An arginine projecting from a helix marked this site on the HicB-like antitoxin domain-containing protein from Gammaproteobacteria. Nonpolar side chains lay beside it on the helix, with charged loops nearby. The binder was an antibody Fv. All structures and binding effects described here, however reasonable, were computed rather than measured.

Target sequence: MPYPAHITTIDEENGQKAHRIEIGDFDNLHVTATTKEEAVHRASEVLLRTLAIAAQKGERVPSPGALPVNDPDYIMICPLNPGSTPL

Starting design: VH: EVQLVESGGGLVKPGGSLRLSCAASGFTISDDDMHWVRQAPGKGLEWVSSIDWIEGRTYYADSVKGRFTISRDNSGNSLFLQMNSLRVEDTAVYYCARDEKPIGKDSKPKNPFNWGQGTLVTVSS VL: QSVLTQTPSASGTPGQRVTISCSGSRSKFRDSYIYWFQQFPGAAPQLLIYRNNNRPSGVPARFSGSKSDTSASLAISGLRSEDEAHYYCAAKDTSSSRMVFGGGTKVTVL

Predicted structure:
Amino acid sequence: MPYPAHITTIDEENGQKAHRIEIGDFDNLHVTATTKEEAVHRASEVLLRTLAIAAQKGERVPSPGALPVNDPDYIMICPLNPGSTPL
Amino acid sequence: EVQLVESGGGLVKPGGSLRLSCAASGFTISDDDMHWVRQAPGKGLEWVSSIDWIEGRTYYADSVKGRFTISRDNSGNSLFLQMNSLRVEDTAVYYCARDEKPIGKDSKPKNPFNWGQGTLVTVSS
Amino acid sequence: QSVLTQTPSASGTPGQRVTISCSGSRSKFRDSYIYWFQQFPGAAPQLLIYRNNNRPSGVPARFSGSKSDTSASLAISGLRSEDEAHYYCAAKDTSSSRMVFGGGTKVTVL
Repeated sequence: MPYPAHITTIDEENGQKAHRIEIGDFDNLHVTATTKEEAVHRASEVLLRTLAIAAQKGERVPSPGALPVNDPDYIMICPLNPGSTPL
Repeated sequence: EVQLVESGGGLVKPGGSLRLSCAASGFTISDDDMHWVRQAPGKGLEWVSSIDWIEGRTYYADSVKGRFTISRDNSGNSLFLQMNSLRVEDTAVYYCARDEKPIGKDSKPKNPFNWGQGTLVTVSS
Repeated sequence: QSVLTQTPSASGTPGQRVTISCSGSRSKFRDSYIYWFQQFPGAAPQLLIYRNNNRPSGVPARFSGSKSDTSASLAISGLRSEDEAHYYCAAKDTSSSRMVFGGGTKVTVL
């Protein structure tokens, strides 16, 4: 169940560049990492953990929103890709 | 039932250090945002620090940044506040607070925000 | 960080409606959820209103919250003697875990 996410490049206090991914269908769900690949991986992990928490609480998860067409700043994030280590 | 029990307060001289603890039960501490909020005698509430549920990112009020450190121990289900270089103006009752993170923007959690009973920190020569 | 502005006191007689206001900068309010807390003397605060206008289970319906771009209000309809307390607003940033509190309003029941 993939969700659309916004990816941006940000400047950290130490002067290094980082990548921020926000999954807008969820409340305040975002991650930051020094590479895009790590940011995507961490976003997938946090999304999976969020879905697990919702299930444990018996709460419904939001439906994935529409992916903006032809916007390179939006990507799809899958919870737990094939071959990922289970949490 | 959610419970938060603070401990570690006491009397300390300016420049000293204290470590506050907050034992949590009824929820998993790493699943929610956690806050320290203080209240000086006869004064209002002042936000001190937070740690978020996502990746344990930490946030500090400007008045304590560089002196205080928030942390949590997930195996012990506890929140901590390490307070260094204490000043007289840090004298307050310190509350631990749990802020249940809604999953979706329209979620209506049953116990969305919970407070402990507080622990008194007195900074005096 | 700036404190949210609340009037320091409000009063009413039993049965009246009392409204408490909370204001801050547009940038702080637009991107924040507003909470209201009640605090009796010698006790820890308790939640009254979360995320602008939501009432948790167990809070009487006579308490209601509202929010605009620069201000928020807590209304107490049908004021009762047990409502005499301090009331605090707080703004929680929607993109971080940062919070800011108002200075508090003492409600007196005459």

Binder residues are marked HC (heavy chain) or LC (light chain), and unmarked residues belong to the target. Numbering is sequential along each chain and follows no antibody scheme.

Initially, HC loops CDR-H1 and CDR-H2 met the helix around that arginine, Arg49. CDR-H3 spanned the helix and the loop carrying Phe26 and Asp27, while the LC reached Asp27 and His30.

## Mutant 1: HC 104

HC glycine 104 to glutamate replaced a residue that grazed Asp25, Asp27 and Pro62. Computationally, the mutant bound less well than the starting design, which remained the current lead. No reliable pose emerged, but a carboxylate beside two target aspartates may have been repelled.

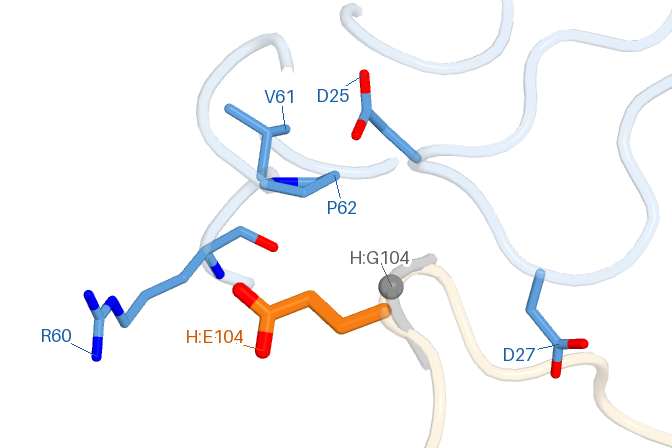
HC glycine 104 (gray) to glutamate (orange), with target Asp25, Asp27, Arg60, Val61 and Pro62 in blue. Dashes in these pictures mark polar contacts in a single prediction; the discussion ignores those that don't recur across predictions.

## Mutant 2: HC 54 and 103, LC 96

HC isoleucine 54 to valine, HC isoleucine 103 to valine and LC serine 96 to histidine came together. HC Ile54 had rested on Val46, and HC Ile103 on Phe26, Thr50 and Ala54, while LC Ser96 brushed Asn28. Predicted binding was weaker with these in place. The pose was uncertain; shortening both isoleucines may have loosened nonpolar packing, though no single replacement could be blamed.

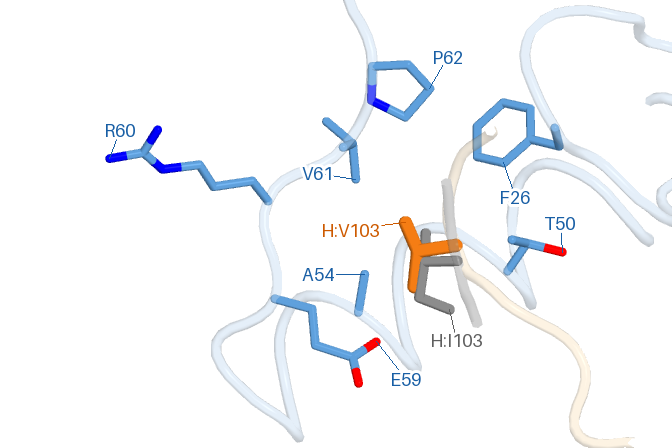
HC isoleucine 103 to valine, with target Phe26, Thr50 and Ala54.

## Mutant 3: HC 103

HC isoleucine 103 to glutamine altered the same residue, which also made a backbone-to-backbone hydrogen bond with Asp27. Modelled binding deteriorated. There was no dependable structure, but a polar amide probably suited the largely nonpolar patch around Phe26 poorly.

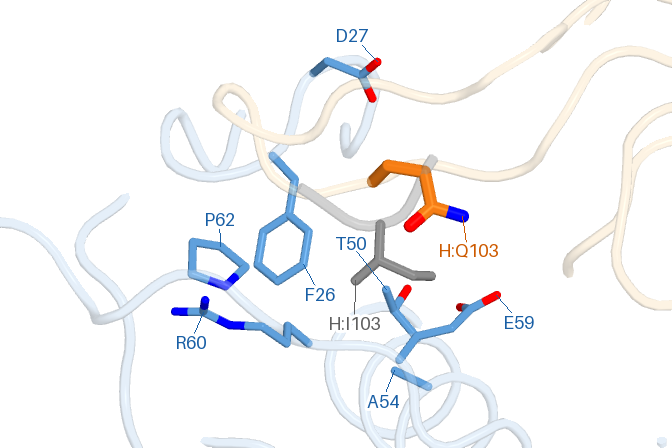
HC isoleucine 103 to glutamine, with target Phe26, Asp27, Thr50 and Ala54.

## Mutant 4: LC 51

LC arginine 51 to tyrosine replaced a salt-bridge partner of Asp27. Predicted affinity held steady, and the starting design was kept. The tyrosine found no lasting contact and HC Ile103 lost Phe26, Asp27 and Thr50, while HC Ser107 gained a hydrogen bond to Glu59. The salt bridge appeared dispensable.

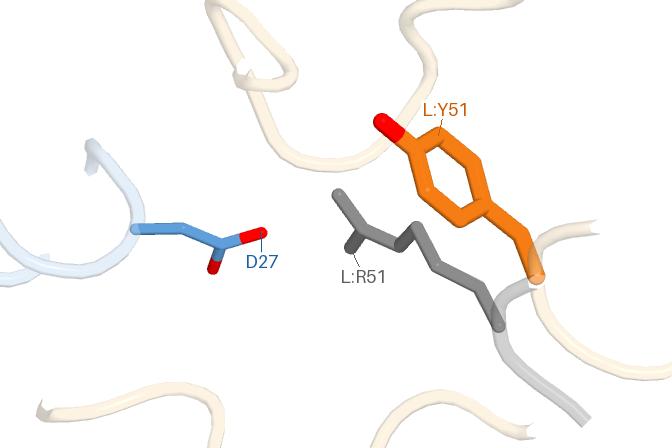
LC arginine 51 to tyrosine, with target Asp27.

## Mutant 5: HC 54

HC isoleucine 54 to phenylalanine changed a CDR-H2 residue that touched Val46 and had a backbone hydrogen bond to Arg49. Computed binding compared favorably with the starting design, making this the current lead. The ring lay against Glu45, Val46 and Arg49, and HC Trp53 gained Leu29 and Val46, although LC Ser95 lost His30. The broader side chain likely covered more of the helix, including the hydrocarbon stems of its charged residues.

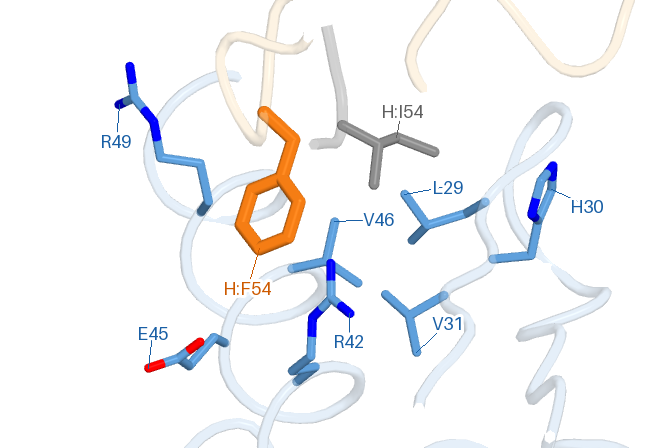
HC isoleucine 54 to phenylalanine, with target Glu45, Val46 and Arg49.

## Mutant 6: HC 102

HC proline 102 to glutamate replaced a residue lying against Asp27. The mutant was expected to bind about as well as the current lead and was not kept. The glutamate sat near the like-charged Asp27, whose hydrogen bond with HC Ile103 disappeared. A new one from LC Tyr33 to Asp27 may have compensated.

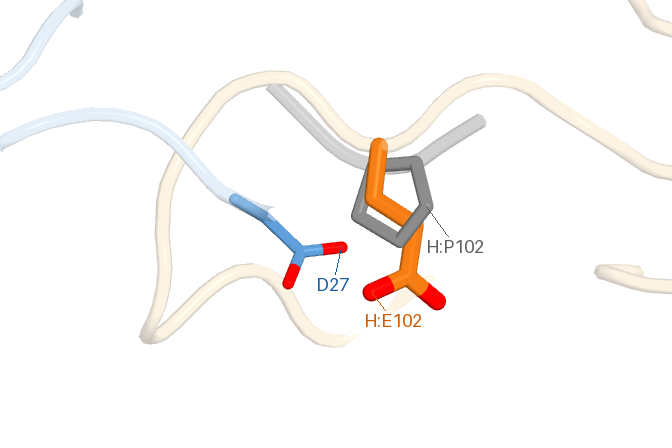
HC proline 102 to glutamate, with target Asp27.

## Mutant 7: HC 54, 55 and 101

This mutant combined HC phenylalanine 54 to serine, HC glutamate 55 to glycine and HC lysine 101 to proline. The old residues had, respectively, covered the helix around Val46, paired with Arg42, and hydrogen-bonded to the backbone of Asp27 and Asn28. Predicted binding deteriorated sharply, and the binder could not be placed reliably. Losing the ring was a plausible cause, but glycine's flexibility or proline's rigidity could also have disturbed the loops.

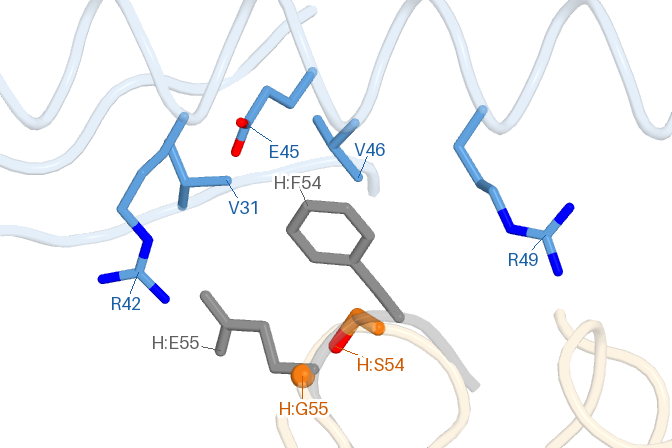
HC phenylalanine 54 to serine and HC glutamate 55 to glycine, laid onto the earlier design's pose, with target Arg42, Glu45, Val46 and Arg49.

## Mutant 8: HC 31

HC aspartate 31 to glutamine changed a CDR-H1 residue that touched Ile53 and formed a salt bridge with Arg49. Computed affinity rose, and the mutant became the current lead. Glutamine kept Ile53 and hydrogen-bonded to Gln56, while HC Lys105 shifted from Gly24 to Asp25. A neutral amide, able to both donate and accept hydrogen bonds, apparently served better here than the salt bridge.

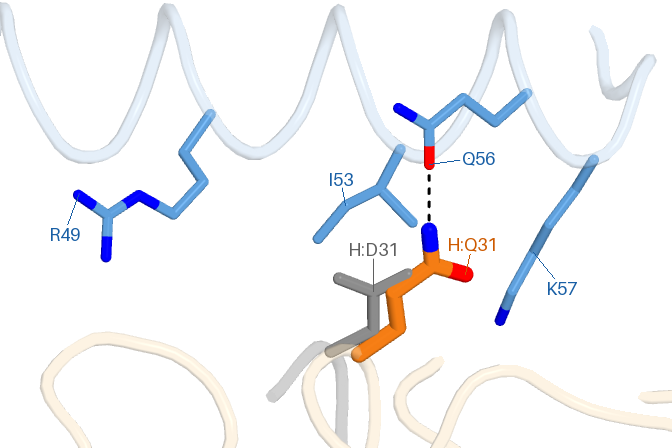
HC aspartate 31 to glutamine, with target Arg49, Ile53, Gln56 and Lys57.

## Mutant 9: HC 54

HC phenylalanine 54 to valine replaced the ring resting on Val46 and Arg49. Computationally, the mutant bound far less well than the current lead. Valine retained the backbone hydrogen bond to Arg49 but none of the packing, and HC Lys101 lost a salt bridge with Asp27. The short side chain probably could not reach across the helix surface.

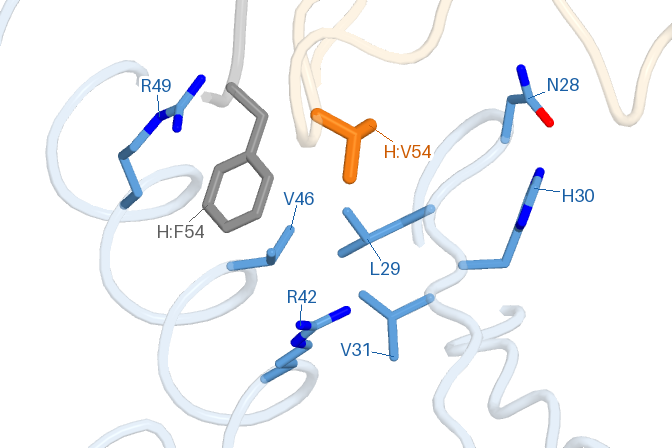
HC phenylalanine 54 to valine, with target Val31, Arg42, Val46 and Arg49.

## Mutant 10: HC 31 and 104

HC glutamine 31 to asparagine accompanied HC glycine 104 to arginine. The glutamine had contacted Ile53 and Gln56, and the glycine had skimmed Asp25, Phe26, Asp27 and Pro62. The pair was predicted to bind better and gave the new current lead.

Asparagine preserved the glutamine's contacts. HC Phe54 gained Val31 and HC Lys105 gained Phe26, although salt bridges from HC Asp32 and HC Lys101 were lost. The arginine may have suited the acidic surroundings, but it sat near the like-charged Arg60, so its contacts did not explain the result.

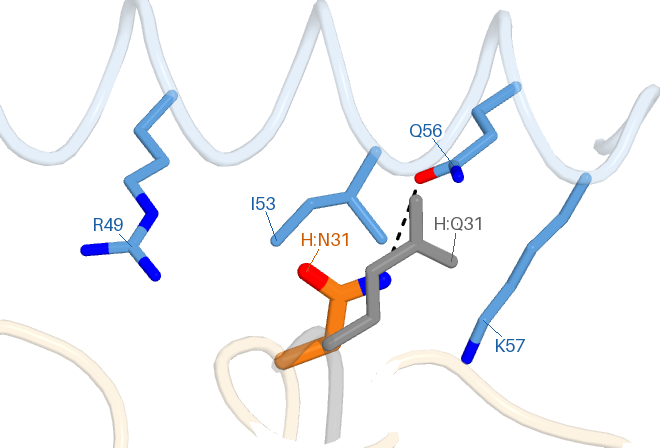
HC glutamine 31 to asparagine, with target Arg49, Ile53, Gln56 and Lys57.

## Mutant 11: LC 29

LC phenylalanine 29 to isoleucine altered a CDR-L1 residue with no persistent target contact. Modelled binding remained comparable, and the current lead stood. Isoleucine made no lasting contact either, which likely explained the tolerance.

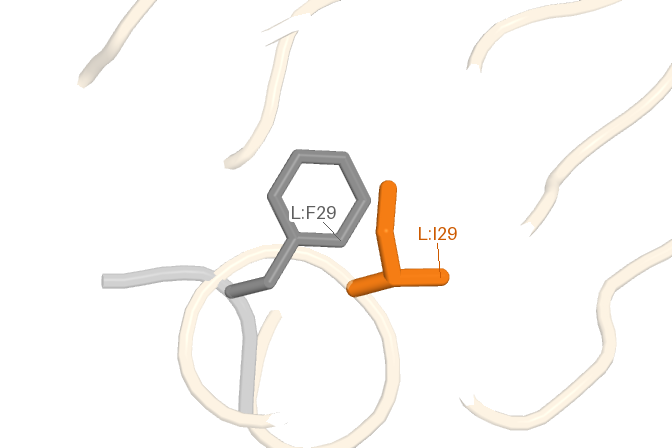
LC phenylalanine 29 to isoleucine, with no target residue close enough to draw.

## Mutant 12: HC 31 and 100

HC asparagine 31 to histidine came with HC glutamate 100 to aspartate. The former residue had contacted Ile53 and Gln56, and the latter had paired with Lys57. Predicted affinity held steady, so neither replacement was kept. Histidine maintained the packing and hydrogen bond, and aspartate the salt bridge, though close to the acidic Glu59. Each seemed to do its predecessor's job.

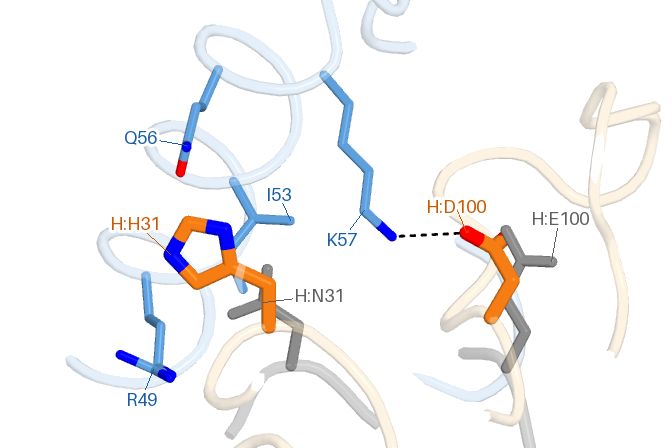
HC asparagine 31 to histidine and HC glutamate 100 to aspartate, with target Ile53, Gln56 and Lys57.

## Mutant 13: HC 31, LC 94

HC asparagine 31 to arginine was paired with LC threonine 94 to tyrosine. The asparagine had met Ile53 and Gln56, and the threonine had backbone hydrogen bonds to Asn28 and His30. Computed binding compared very unfavorably with the current lead. Arginine held Gln56 but left Ile53, tyrosine merely leaned on Asn28, and HC Phe54 lost Val31. These losses, or added positive charge near Arg49 and Lys57, could have been responsible; the two replacements were not tested separately.

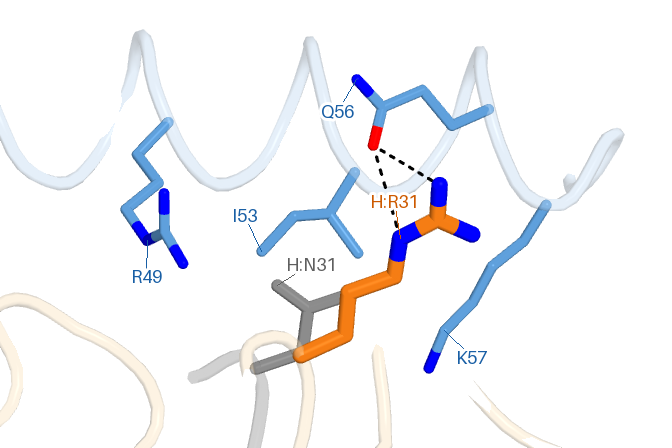
HC asparagine 31 to arginine, with target Arg49, Ile53, Gln56 and Lys57.

## Mutant 14: HC 55 and 110, LC 96

The replacements were HC glutamate 55 to serine, HC lysine 110 to glutamate and LC serine 96 to threonine. Only HC Glu55 had engaged the target, through packing and a salt bridge with Arg42. With all three in place, the binder was expected to bind better, and it became the current lead.

None of the new residues touched the target consistently. However, HC Arg104 now paired with Glu59, HC Ile103 also reached Glu59, and HC Lys101 met Leu29 as HC Trp53 left it. The benefit may have come indirectly from CDR-H3 settling differently, and could not be assigned to one replacement.

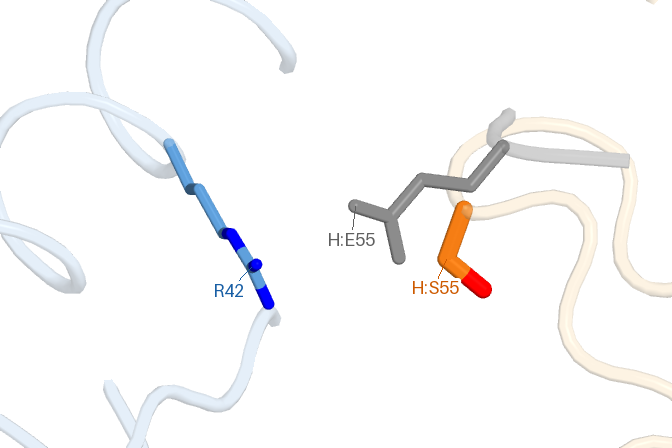
HC glutamate 55 to serine, with target Arg42.

## Mutant 15: LC 28

LC lysine 28 to asparagine changed a CDR-L1 residue without a stable target partner. Predicted binding deteriorated. Asparagine also lacked a partner, yet HC Phe54 lost Val31, HC Lys101 lost Leu29, and HC Arg57 lost its salt bridge with Glu12. Nothing in the local contacts explained these distant shifts.

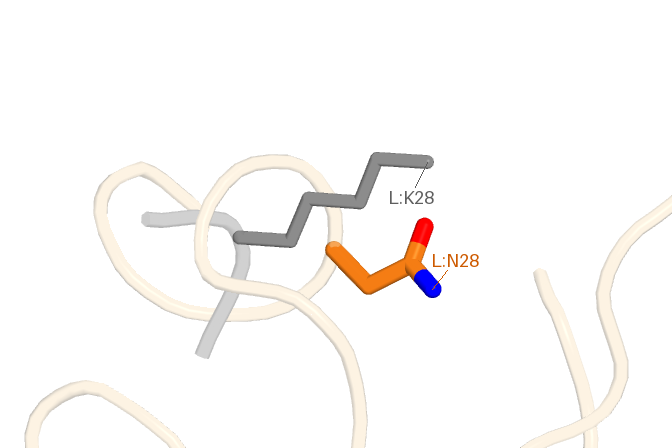
LC lysine 28 to asparagine, with no target residue near enough to show.

## Mutant 16: LC 34 and 54

LC isoleucine 34 to valine and LC asparagine 54 to glutamate altered CDR-L1 and CDR-L2 residues that had no sustained target contact. Modelled affinity was about unchanged, and neither was carried forward. Both new residues also stayed clear of the target, probably too far away to matter.

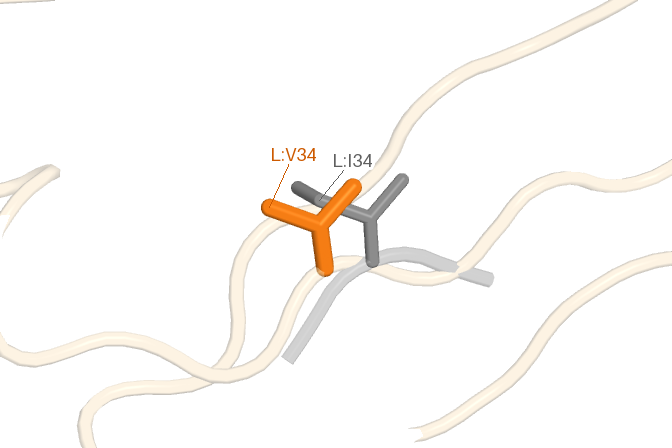
LC isoleucine 34 to valine, with no target residue close enough to draw.

## Mutant 17: HC 101

HC lysine 101 to arginine replaced a residue that lay on Leu29 and hydrogen-bonded to the Asp27 backbone. Computationally, the mutant bound comparably to the current lead, which was retained. Arginine only brushed Leu29, Thr50 and Lys57, while LC Tyr33 gained Asn28 and HC Ile103 lost Thr50. Keeping a positive charge near Asp27 may have been sufficient.

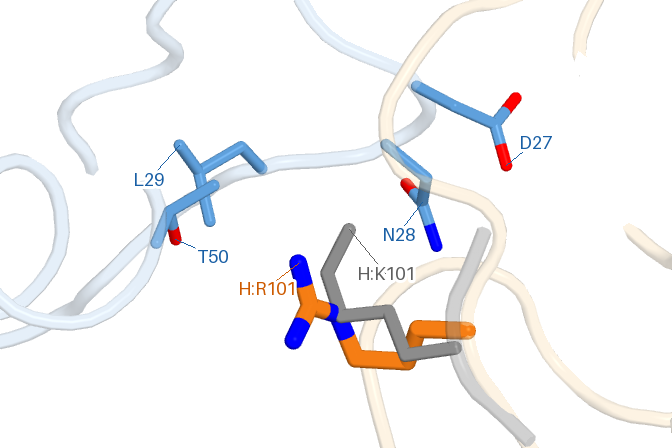
HC lysine 101 to arginine, with target Asp27, Asn28, Leu29 and Thr50.

## Mutant 18: HC 31 and 104

HC asparagine 31 to aspartate was combined with HC arginine 104 to serine. The asparagine had touched Ile53, and the arginine had engaged Glu59, Pro62 and the Arg60 backbone. The mutant was predicted to bind less well. Aspartate added a salt bridge to Arg49, serine kept only Pro62, and HC Ile103 lost Ile53 and Glu59. Both replacements may have contributed, since aspartate had already trailed glutamine here and serine lacked arginine's reach and charge.

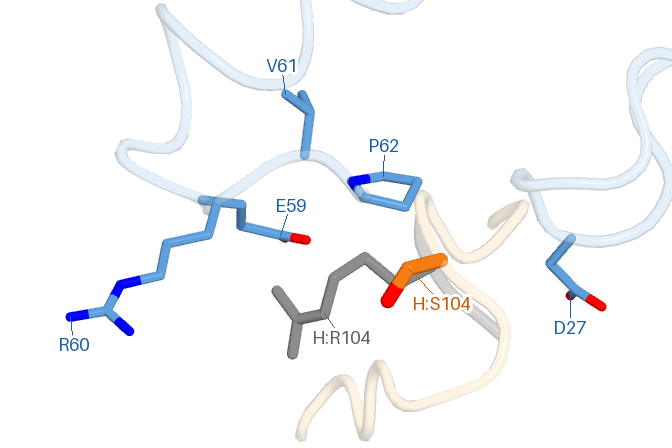
HC arginine 104 to serine, with target Glu59, Arg60 and Pro62.

## The final design

Mutant 14 was the best overall, with a confidently modelled interface and far better predicted binding than the start. It carried HC Asn31, HC Phe54, HC Ser55, HC Arg104, HC Glu110 and LC Thr96.

Final sequence: VH: EVQLVESGGGLVKPGGSLRLSCAASGFTISNDDMHWVRQAPGKGLEWVSSIDWFSGRTYYADSVKGRFTISRDNSGNSLFLQMNSLRVEDTAVYYCARDEKPIRKDSKPENPFNWGQGTLVTVSS VL: QSVLTQTPSASGTPGQRVTISCSGSRSKFRDSYIYWFQQFPGAAPQLLIYRNNNRPSGVPARFSGSKSDTSASLAISGLRSEDEAHYYCAAKDTSTSRMVFGGGTKVTVL

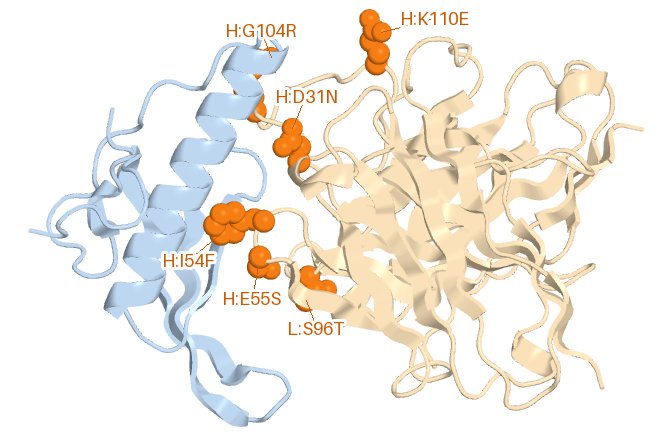
The final complex, with the target pale blue, the binder pale orange and side chains that differ from the start as orange spheres.

## What the target wanted

The predictions favored bulky nonpolar side chains along the helix. The clearest case was HC Phe54, which finally covered Val31, Arg42, Glu45, Val46 and Arg49, with HC Trp53 alongside. HC Ile103 linked the helix to the Phe26 loop.

Around that core, they favored a neutral hydrogen-bonding residue against Ile53 at HC 31. Arginine at HC 104, reaching Glu59, also looked useful, though it was never tested alone. Either acid at HC 100 paired with Lys57, and either lysine or arginine served at HC 101. Salt bridges from HC 31, HC 55 and LC 51 appeared expendable.

The predictions disfavored small residues at HC 54, glutamine at HC 103, glutamate at HC 104 and, for unclear reasons, asparagine at LC 28. Aspartate at HC 31 was also a poorer choice, while arginine there and tyrosine at LC 94 were disfavored as a pair.